# A nanobody against an ABC transporter domain

The target was an ABC transporter domain-containing protein from Actinomycetota.

Target sequence: MTPLIRLTGVRKTLKGQEEPRTILDGVHLTVHSGDSIAILGRSGSGKSTLLSVIGLFDRPDSGEYLLGERDITRVPERKAAALRSAEFGFVFQRFFLLKHLSAAQNVAMALVNGQGWLPRRKRRAQVLAALDRVGIAHLAKHKPPRLSGGEQQRVAIARALVREPRILLADEPTGALDTETGNLVVEVLRSTTDQGCGLVLVTHDRDHAAKMGRVLTLSDGLLHPTAGRVVV

Starting nanobody: EVQLVESGGGLVQPGGSLTLSCAASGSISGPYYMAWYRQAPGKKRELVAGIFFDGITEYMDSVKGRFTISRDNAKNSVYLQMNSLRAEDTAVYYCAAIHLLGGNKEYWGQGTLVTVSS

Predicted starting complex, target first:
């Protein structure tokens, strides 16, 4: 089975003021349809650098990055932007919702780039279906200031899902949430893989990581299986 | 790591236009939200316009239709085209870059003064 994405031997060095710092030192990662993967690591371990490479915001210095069977390691920025829009959904720690727009309007913004040719009625249905997937369709007309943090993150997840990406990347998605609200958001994220989307969750929260199908730790520039994990 | 330098501020008459530029020292093609904020004397800093990595833009209500934010990743630059300027637009304008991944590190420019006065 061809994976959704595959990183092989990926290296990334940041040029600093004094000496280059190797942040990724031969990273291997394979994500299949329906996978849910947590990446743990301490602050400064390179999780954001890894997500930047996976999300096509940055290029590896060496190694290989495949999307399906296509080598996307060194695609030019215009093509990277098109791939980000078509293939990836992003969930951030800060919700980055537009405060002046309703939940539905925030989700709809993700459709503006690349699907503007769809009839308006079909776009509206797509938005509502995405909100329904995250259990928040009943709040479609509410604006972010009237939503709880957990509700705002569900809107952000719906926004990330509305284009039906192959890969969902979530970066510390519960960092602004209390424990109980965070647990519910993680369950929503986990459920997104039921229809074949691959999920990569970056977190420092070991309890949230444990809810994923695989748990890896980023340390010393490498991804390792986290000790004591069992296949679920 | 991004350093931001604004330019293009100045004195302009009501109804006039200015283009603000923000030059970045590093690539802004990464996962940055780029924005213009402004601060008038005695007021809090407020978001004027923002642009996401995927081109989605937002504007405060009072500038919508008059101001346009754009980014040119090849030139590592962000622009604010300001048309139909009013006295209430007088402020120091700041360019900001907010990294969307990790701790959401923020980078701020030094500001450029825009004065709208007869």
């Amino acid at each position: 089975m061809t994976p959704l994405i595959r990183l092989t031997g990926v290296r990334k060095t940041l040029k600093g003021q004094e000496e280059p710092r190797t942040i990724l030192d031969g990273v291997h990662l394979t994500v299949h349809s329906g996978d849910s993967i947590a990446i743990l690591g301490r602050s400064g371990s390179g999780k954001s650098t890894l997500l930047s490479v996976i999300g096509l915001f940055d290029r590896p210095d060496s190694g290989e990055y495949l999307l399906g069977e296509r080598d996307i390691t060194r695609v030019p920025e215009r093509k990277a932007a098109a791939l980000r829009s078509a293939e990836f959904g992003f969930v951030f720690q800060r919700f980055f919702l537009l405060k002046h727009l309703s939940a539905a309007q925030n989700v709809a913004m993700a459709l503006v780039n690349g699907q503007g040719w769809l009839p308006r009625r079909k776009r509206r249905a797509q938005v509502l279906a995405a909100l329904d997937r995250v259990g928040i369709a009943h709040l479609a007309k509410h604006k972010p200031p009237r939503l709880s943090g957990g509700e705002q993150q569900r809107v952000a997840i719906a926004r990330a899902l509305v284009r039906e990406p192959r890969i969902l990347l979530a970066d510390e998605p519960t960092g602004a949430l209390d424990t109980e609200t965070g647990n519910l958001v993680v369950e929503v994220l986990r459920s997104t893989t039921d229809q074949g989307c691959g999920l990569v969750l970056v977190t420092h929260d070991r309890d949230h990581a444990a809810k994923m199908g695989r748990v890896l730790t980023l340390s010393d520039g490498l991804l390792h299986p986290t000790a004591g994990r069992v296949v679920v | 790591e991004v350093q931001l330098v604004e330019s293009g501020g100045g004195l302009v008459q009501p109804g006039g236009s200015l283009t603000l530029s923000c030059a970045a020292s590093g690539s802004i093609s990464g996962p940055y939200y780029m924005a213009w904020y402004r601060q008038a004397p005695g007021k809090k800093r407020e978001l004027v316009a923002g642009i996401f990595f995927d081109g989605i833009t937002e504007y405060m209500d009072s500038v919508k239709g008059r101001f346009t934010i754009s980014r040119d990743n090849a030139k590592n630059s962000v622009y604010l085209q300001m048309n139909s300027l009013r006295a209430e637009d007088t402020a120091v304008y700041y360019c900001a870059a907010i990294h969307l991944l990790g701790g959401n590190k923020e980078y701020w420019g030094q500001g450029t003064l825009v004065t709208v006065s007869s």

The site combined a hydrophobic surface, including target F57, F90, F92 and F96, with polar residues such as S48, R94 and D171. All three nanobody binding loops, CDR1 to CDR3, reached it.

Every structure here was modelled, and every verdict on binding is a prediction from those models, not a measurement. Numbering is sequential along each chain and follows no antibody scheme. Each round made swaps in the parent, the best nanobody so far.

## Round 1

The swap was L to M at position 100 in CDR3, where leucine rested against target F92 and F96. Should it be made, the model predicted, recognition would improve, and the variant became the parent. Methionine touched the same two rings, so its more flexible chain may simply have fitted them better.

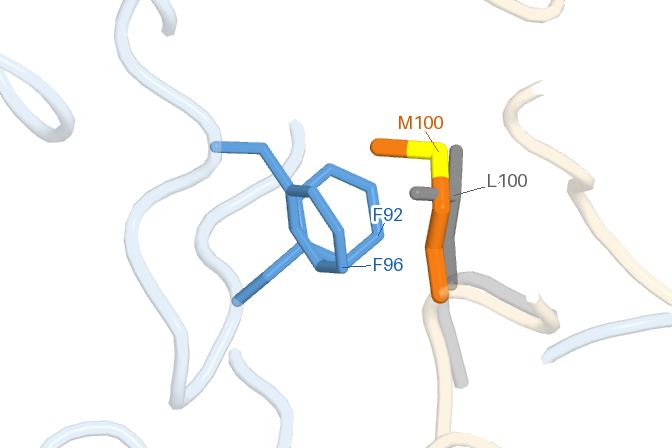
L to M at position 100, with the old side chain gray, the new one orange, and target F92 and F96 blue. Only one of the repeated predictions is pictured each time, with dashes for its possible hydrogen bonds; some don't hold up in repeat predictions, and the text doesn't count them.

## Round 2

The swaps were F to M at position 53, E to L at 58, M to L at 100 and N to G at 104. The old residues touched target F57 and F92, L98, F92 and F96, and R94, respectively. Owing to these swaps, the predicted complex weakened greatly. No reliable pose emerged. Losing an aromatic ring while undoing round 1 may have spoiled the hydrophobic fit.

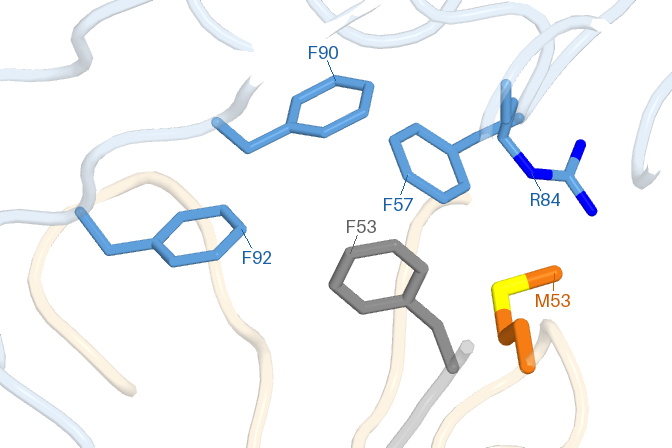
F to M at position 53, with target F57, R84, F90 and F92.

## Round 3

S to A at position 29 replaced a CDR1 serine that grazed target D58. The variant was predicted to bind about as well as the parent and was not kept. Alanine made no lasting contact, suggesting that the serine had contributed little.

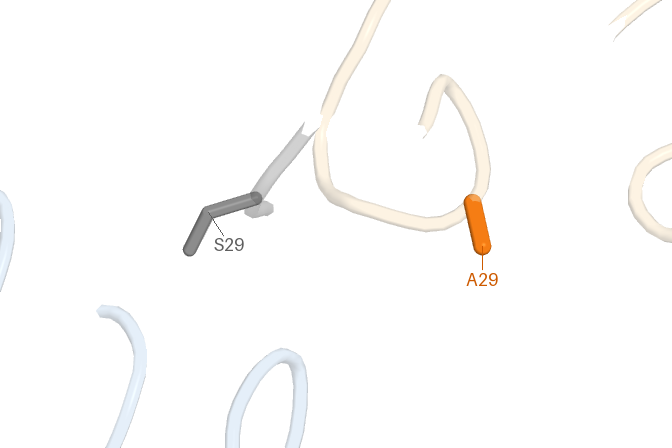
S to A at position 29, with the old binder overlaid on the new pose.

## Round 4

G to Y at position 30 replaced a CDR1 glycine that brushed target F57. With this swap, recognition was expected to deteriorate sharply. The binder could not be placed with confidence; perhaps the loop had no room for so large a ring.

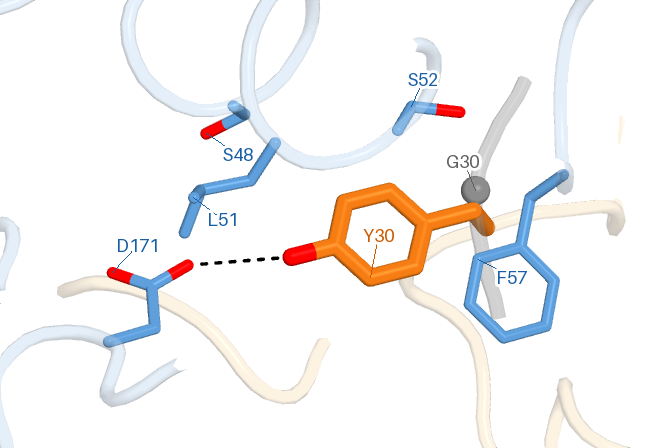
G to Y at position 30, with target S48, L51, S52, F57 and D171.

## Round 5

This round combined I to L at position 28, G to K at 30, D to I at 54 and G to I at 102. Binder I28 had no steady partner, G30 brushed target F57, and D54 and G102 made backbone hydrogen bonds to target N113 and D171, respectively. The swaps left the modelled complex much weaker. Without a trustworthy pose, the contacts could not explain why.

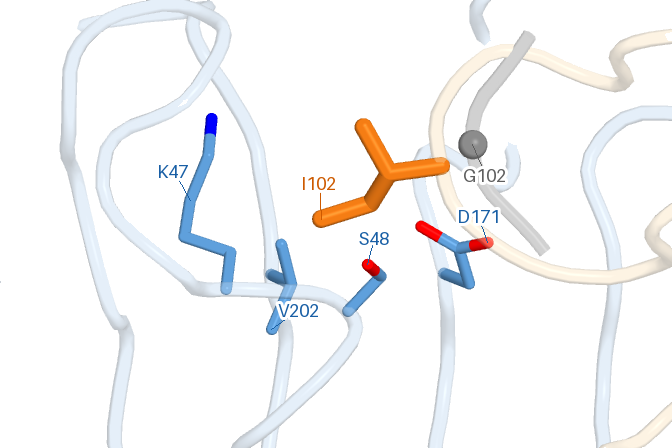
G to I at position 102, with target K47, S48, D171 and V202.

## Round 6

The swaps were I to T at position 28, G to I at 30 and L to G at 101. The first two positions had little contact, while binder L101 in CDR3 lay against target L51, F92 and D171. The variant was a better predicted binder and became the parent.

Binder T28 hydrogen-bonded to target K12 and D58, I30 packed against target F57 and bonded to it backbone to backbone, and G101 made a backbone hydrogen bond to target D171. Binder S29 and Y32 gained packing, while P31, F52 and F53 lost some. CDR1 had apparently settled more closely onto the target, though no single swap could take the credit.

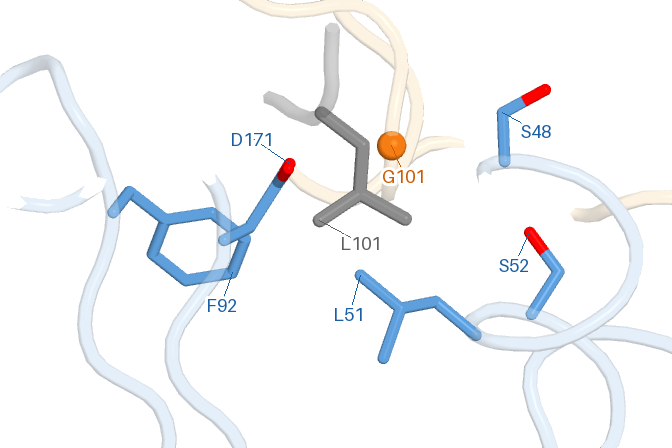
L to G at position 101, with target S48, L51, S52, F92 and D171.

## Round 7

The swaps were I to Y at position 30, D to T at 54 and G to A at 101. The old residues respectively held target F57, grazed N113 and bonded to D171. Should all three be made, recognition was predicted to deteriorate severely.

Tyrosine kept the hold on target F57 and added hydrogen bonds to E77 and R84, threonine still grazed N113, and alanine bonded to S52 instead of D171. Possibly the added methyl displaced CDR3, at a cost the new contacts could not repay.

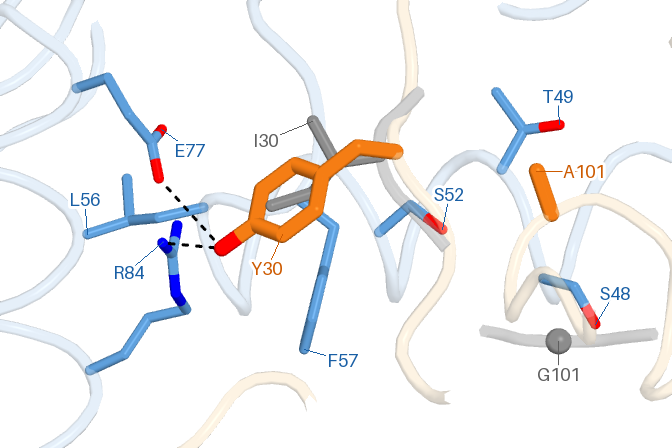
I to Y at position 30 and G to A at 101, with target residues including S52, F57, E77 and R84.

## Round 8

This round brought T to F at position 28, I to G at 30, P to F at 31 and F to L at 53. Threonine had bonded to target K12 and D58; the others touched target F57, with binder F53 also reaching R84 and F90. Owing to these swaps, the computed complex weakened drastically.

Binder F28 met target L14, G30 made only glancing contact, F31 found no partner and L53 lost target F90. Lost CDR1 hydrogen bonds and reduced aromatic packing were plausible causes.

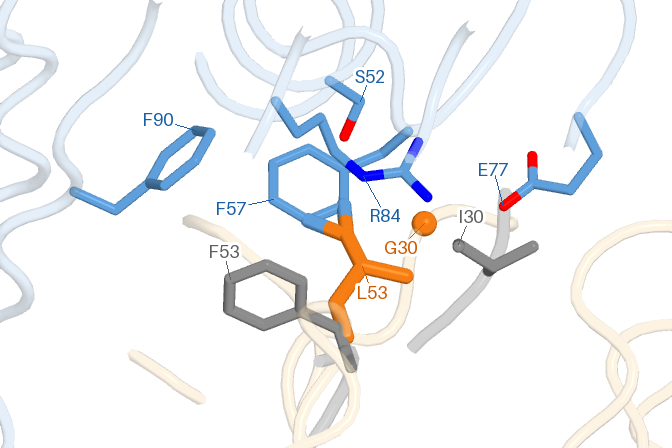
F to L at position 53 and I to G at 30, with target S52, F57, E77, R84 and F90.

## Round 9

The swaps were S to A at position 29, Y to F at 32, N to G at 104 and K to P at 105. Serine touched target D58, tyrosine F57, F92 and F96, and asparagine R94; lysine had no steady partner. The variant was computed to bind about as well as the parent, which stayed. Alanine and phenylalanine preserved the packing, suggesting that neither hydroxyl was needed. Glycine and proline made no lasting contact.

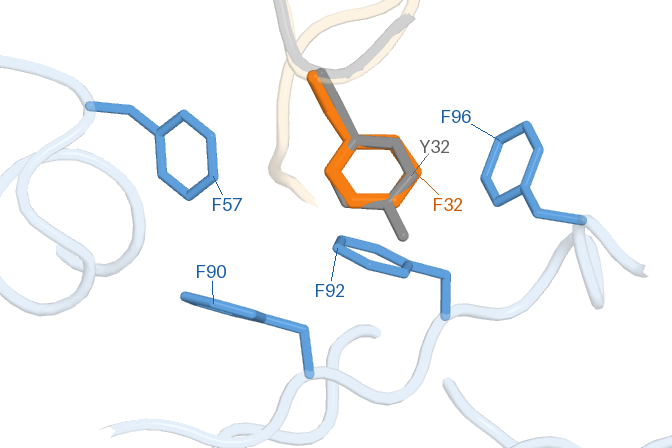
Y to F at position 32, with target F57, F90, F92 and F96.

## Round 10

S to A at position 29 joined F to L at 52, N to D at 104 and E to Y at 106. The first three old residues touched target D58, F96 and R94, respectively, and the glutamate formed a salt bridge with R94. With these swaps, recognition was expected to improve, and all four were carried forward.

Alanine and leucine kept their predecessors' partners, aspartate turned to target Q93, and tyrosine hydrogen-bonded to R94. Binder F53, A74 and M100 gained contacts with target F92, E77 and S48, respectively, while binder E58 and I98 lost packing. The benefit may have come from a shift of the whole interface.

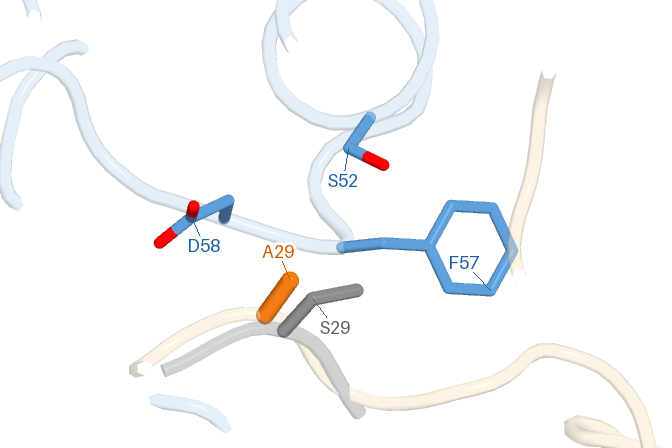
S to A at position 29, with target S52, F57 and D58.

## Round 11

Y to S at position 106 replaced the CDR3 tyrosine bonded to target R94. The predicted complex stayed about as strong as before, and the parent remained. Serine made no steady contact, so that hydrogen bond appeared dispensable.

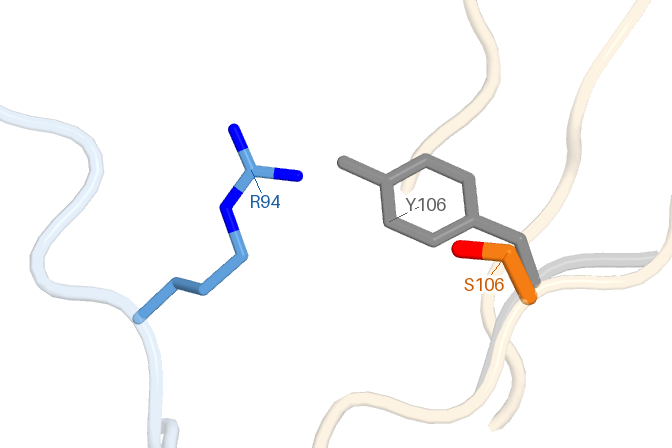
Y to S at position 106, with target R94.

## Round 12

Y to V at position 32 replaced the CDR1 ring lying against target F57, F92 and F96. The variant roughly matched the parent in predicted binding and was not adopted. Valine reached all three rings, suggesting that a smaller hydrophobic group sufficed.

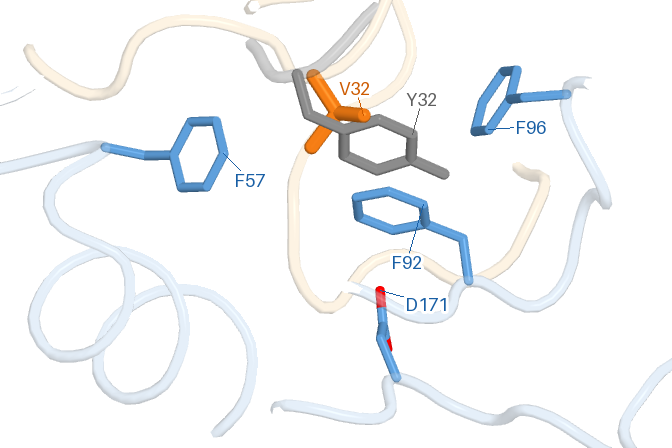
Y to V at position 32, with target F57, F92, F96 and D171.

## Round 13

The swaps were Y to M at position 33, T to M at 57 and G to M at 101. The old residues respectively leaned on target F96, grazed L98 and bonded to D171. Should these be made, the model indicated, recognition would deteriorate.

Those contacts survived, and binder M101 also pressed against target K47, S48, D171, E172 and V202, while binder M100 lost target F90. A long nonpolar chain may have suited this largely polar spot poorly.

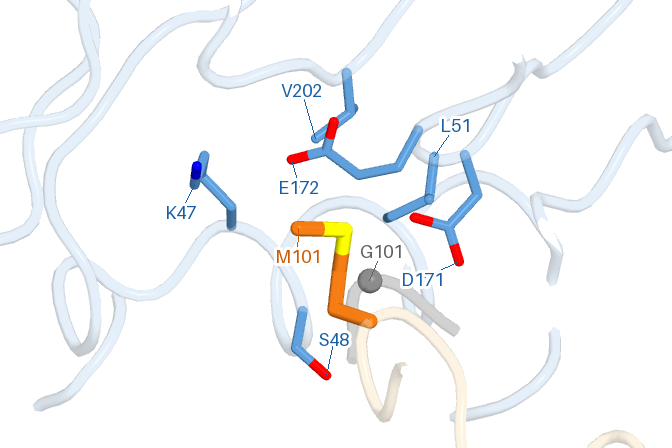
G to M at position 101, with target K47, S48, L51, D171, E172 and V202.

## Round 14

T to I at position 28, G to L at 101 and D to N at 104 restored starting residues. Threonine had bonded to target K12 and D58, and glycine to D171; aspartate had touched Q93. Owing to these reversions, the modelled complex weakened greatly.

Isoleucine only skimmed the surface, leucine lay against target S48 and T49, and asparagine returned to R94. The missing hydrogen bonds probably mattered.

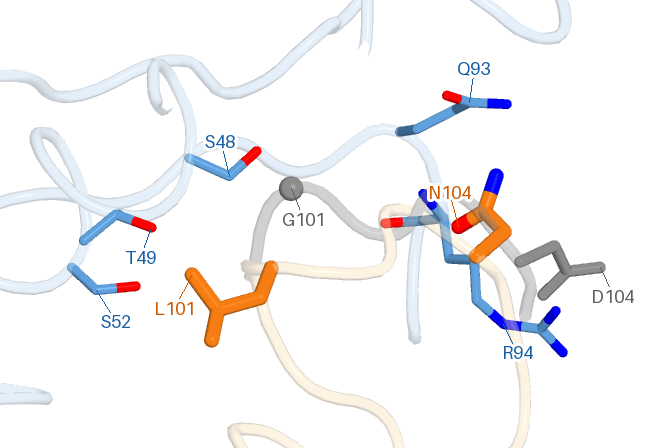
G to L at position 101 and D to N at 104, with the old binder overlaid on the new pose near target S48, T49, S52, Q93 and R94.

## Round 15

Y to L at position 32 again replaced the ring facing target F57, F92 and F96. The variant was about as good a predicted binder as the parent, which was retained. Leucine kept those partners, as phenylalanine and valine had, implying that hydrophobicity mattered more than shape.

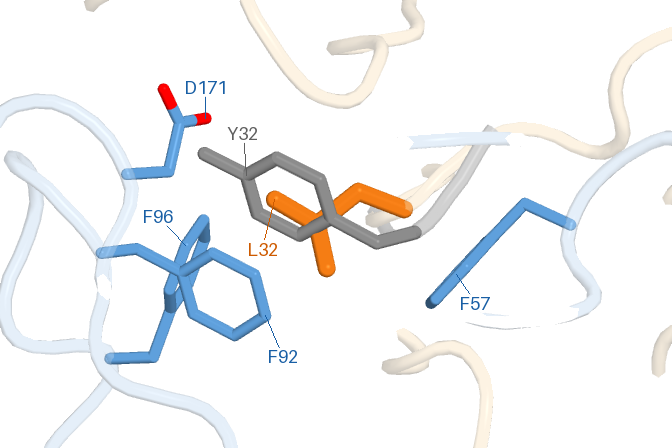
Y to L at position 32, with target F57, F92, F96 and D171.

## Round 16

The swaps were G to E at position 26, I to V at 30, Y to E at 32 and I to M at 98. The old residues respectively grazed target L14, held F57, met the three rings, and brushed R94 and F96. With these swaps, recognition was expected to deteriorate.

Binder E26 found no partner, V30 still held target F57, and M98 packed against target R94. Binder E32 lost target F57 and F96 and sat near D171, making repulsion between like charges a likely contributor.

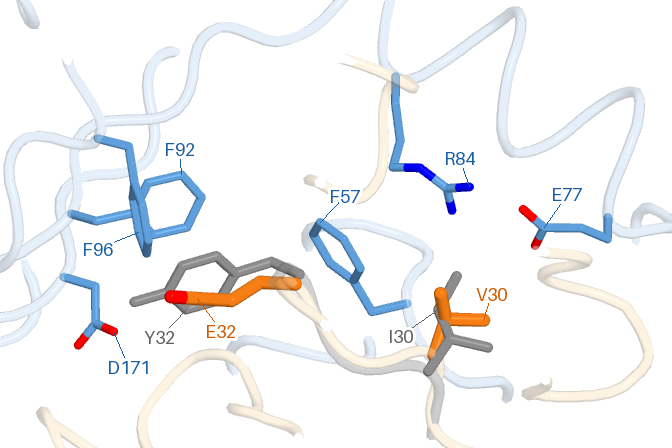
Y to E at position 32 and I to V at 30, with target residues including F57, F92, F96 and D171.

## The resulting design

The best design came from round 10 and was predicted to bind far better than the start. Its new residues were T28, A29, I30, L52, M100, G101, D104 and Y106.

Final sequence: EVQLVESGGGLVQPGGSLTLSCAASGSTAIPYYMAWYRQAPGKKRELVAGILFDGITEYMDSVKGRFTISRDNAKNSVYLQMNSLRAEDTAVYYCAAIHMGGGDKYYWGQGTLVTVSS

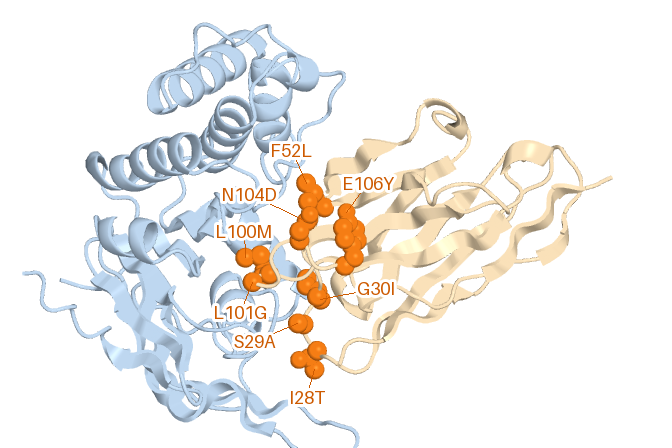
The final complex, with the target pale blue, the binder pale orange and side chains changed from the start as orange spheres.

## What this target wants

The predictions favored hydrophobic cover for the target's phenylalanines, supplied by binder I30, Y32, Y33, L52, F53 and M100. Methionine over leucine at 100 was the only gain traced to one swap. Position 32 accepted aromatic and aliphatic side chains, while 29, 104 and 106 also tolerated change.

Around that core, the favored designs had threonine at 28, bonding to target K12 and D58, and glycine at 101, bringing the backbone to target D171, although both preferences rested on combined swaps. The predictions argued against tyrosine at 30 and, less directly, against any side chain at 101, a negative charge at 32, a nonpolar residue at 28 or loss of the ring at 53.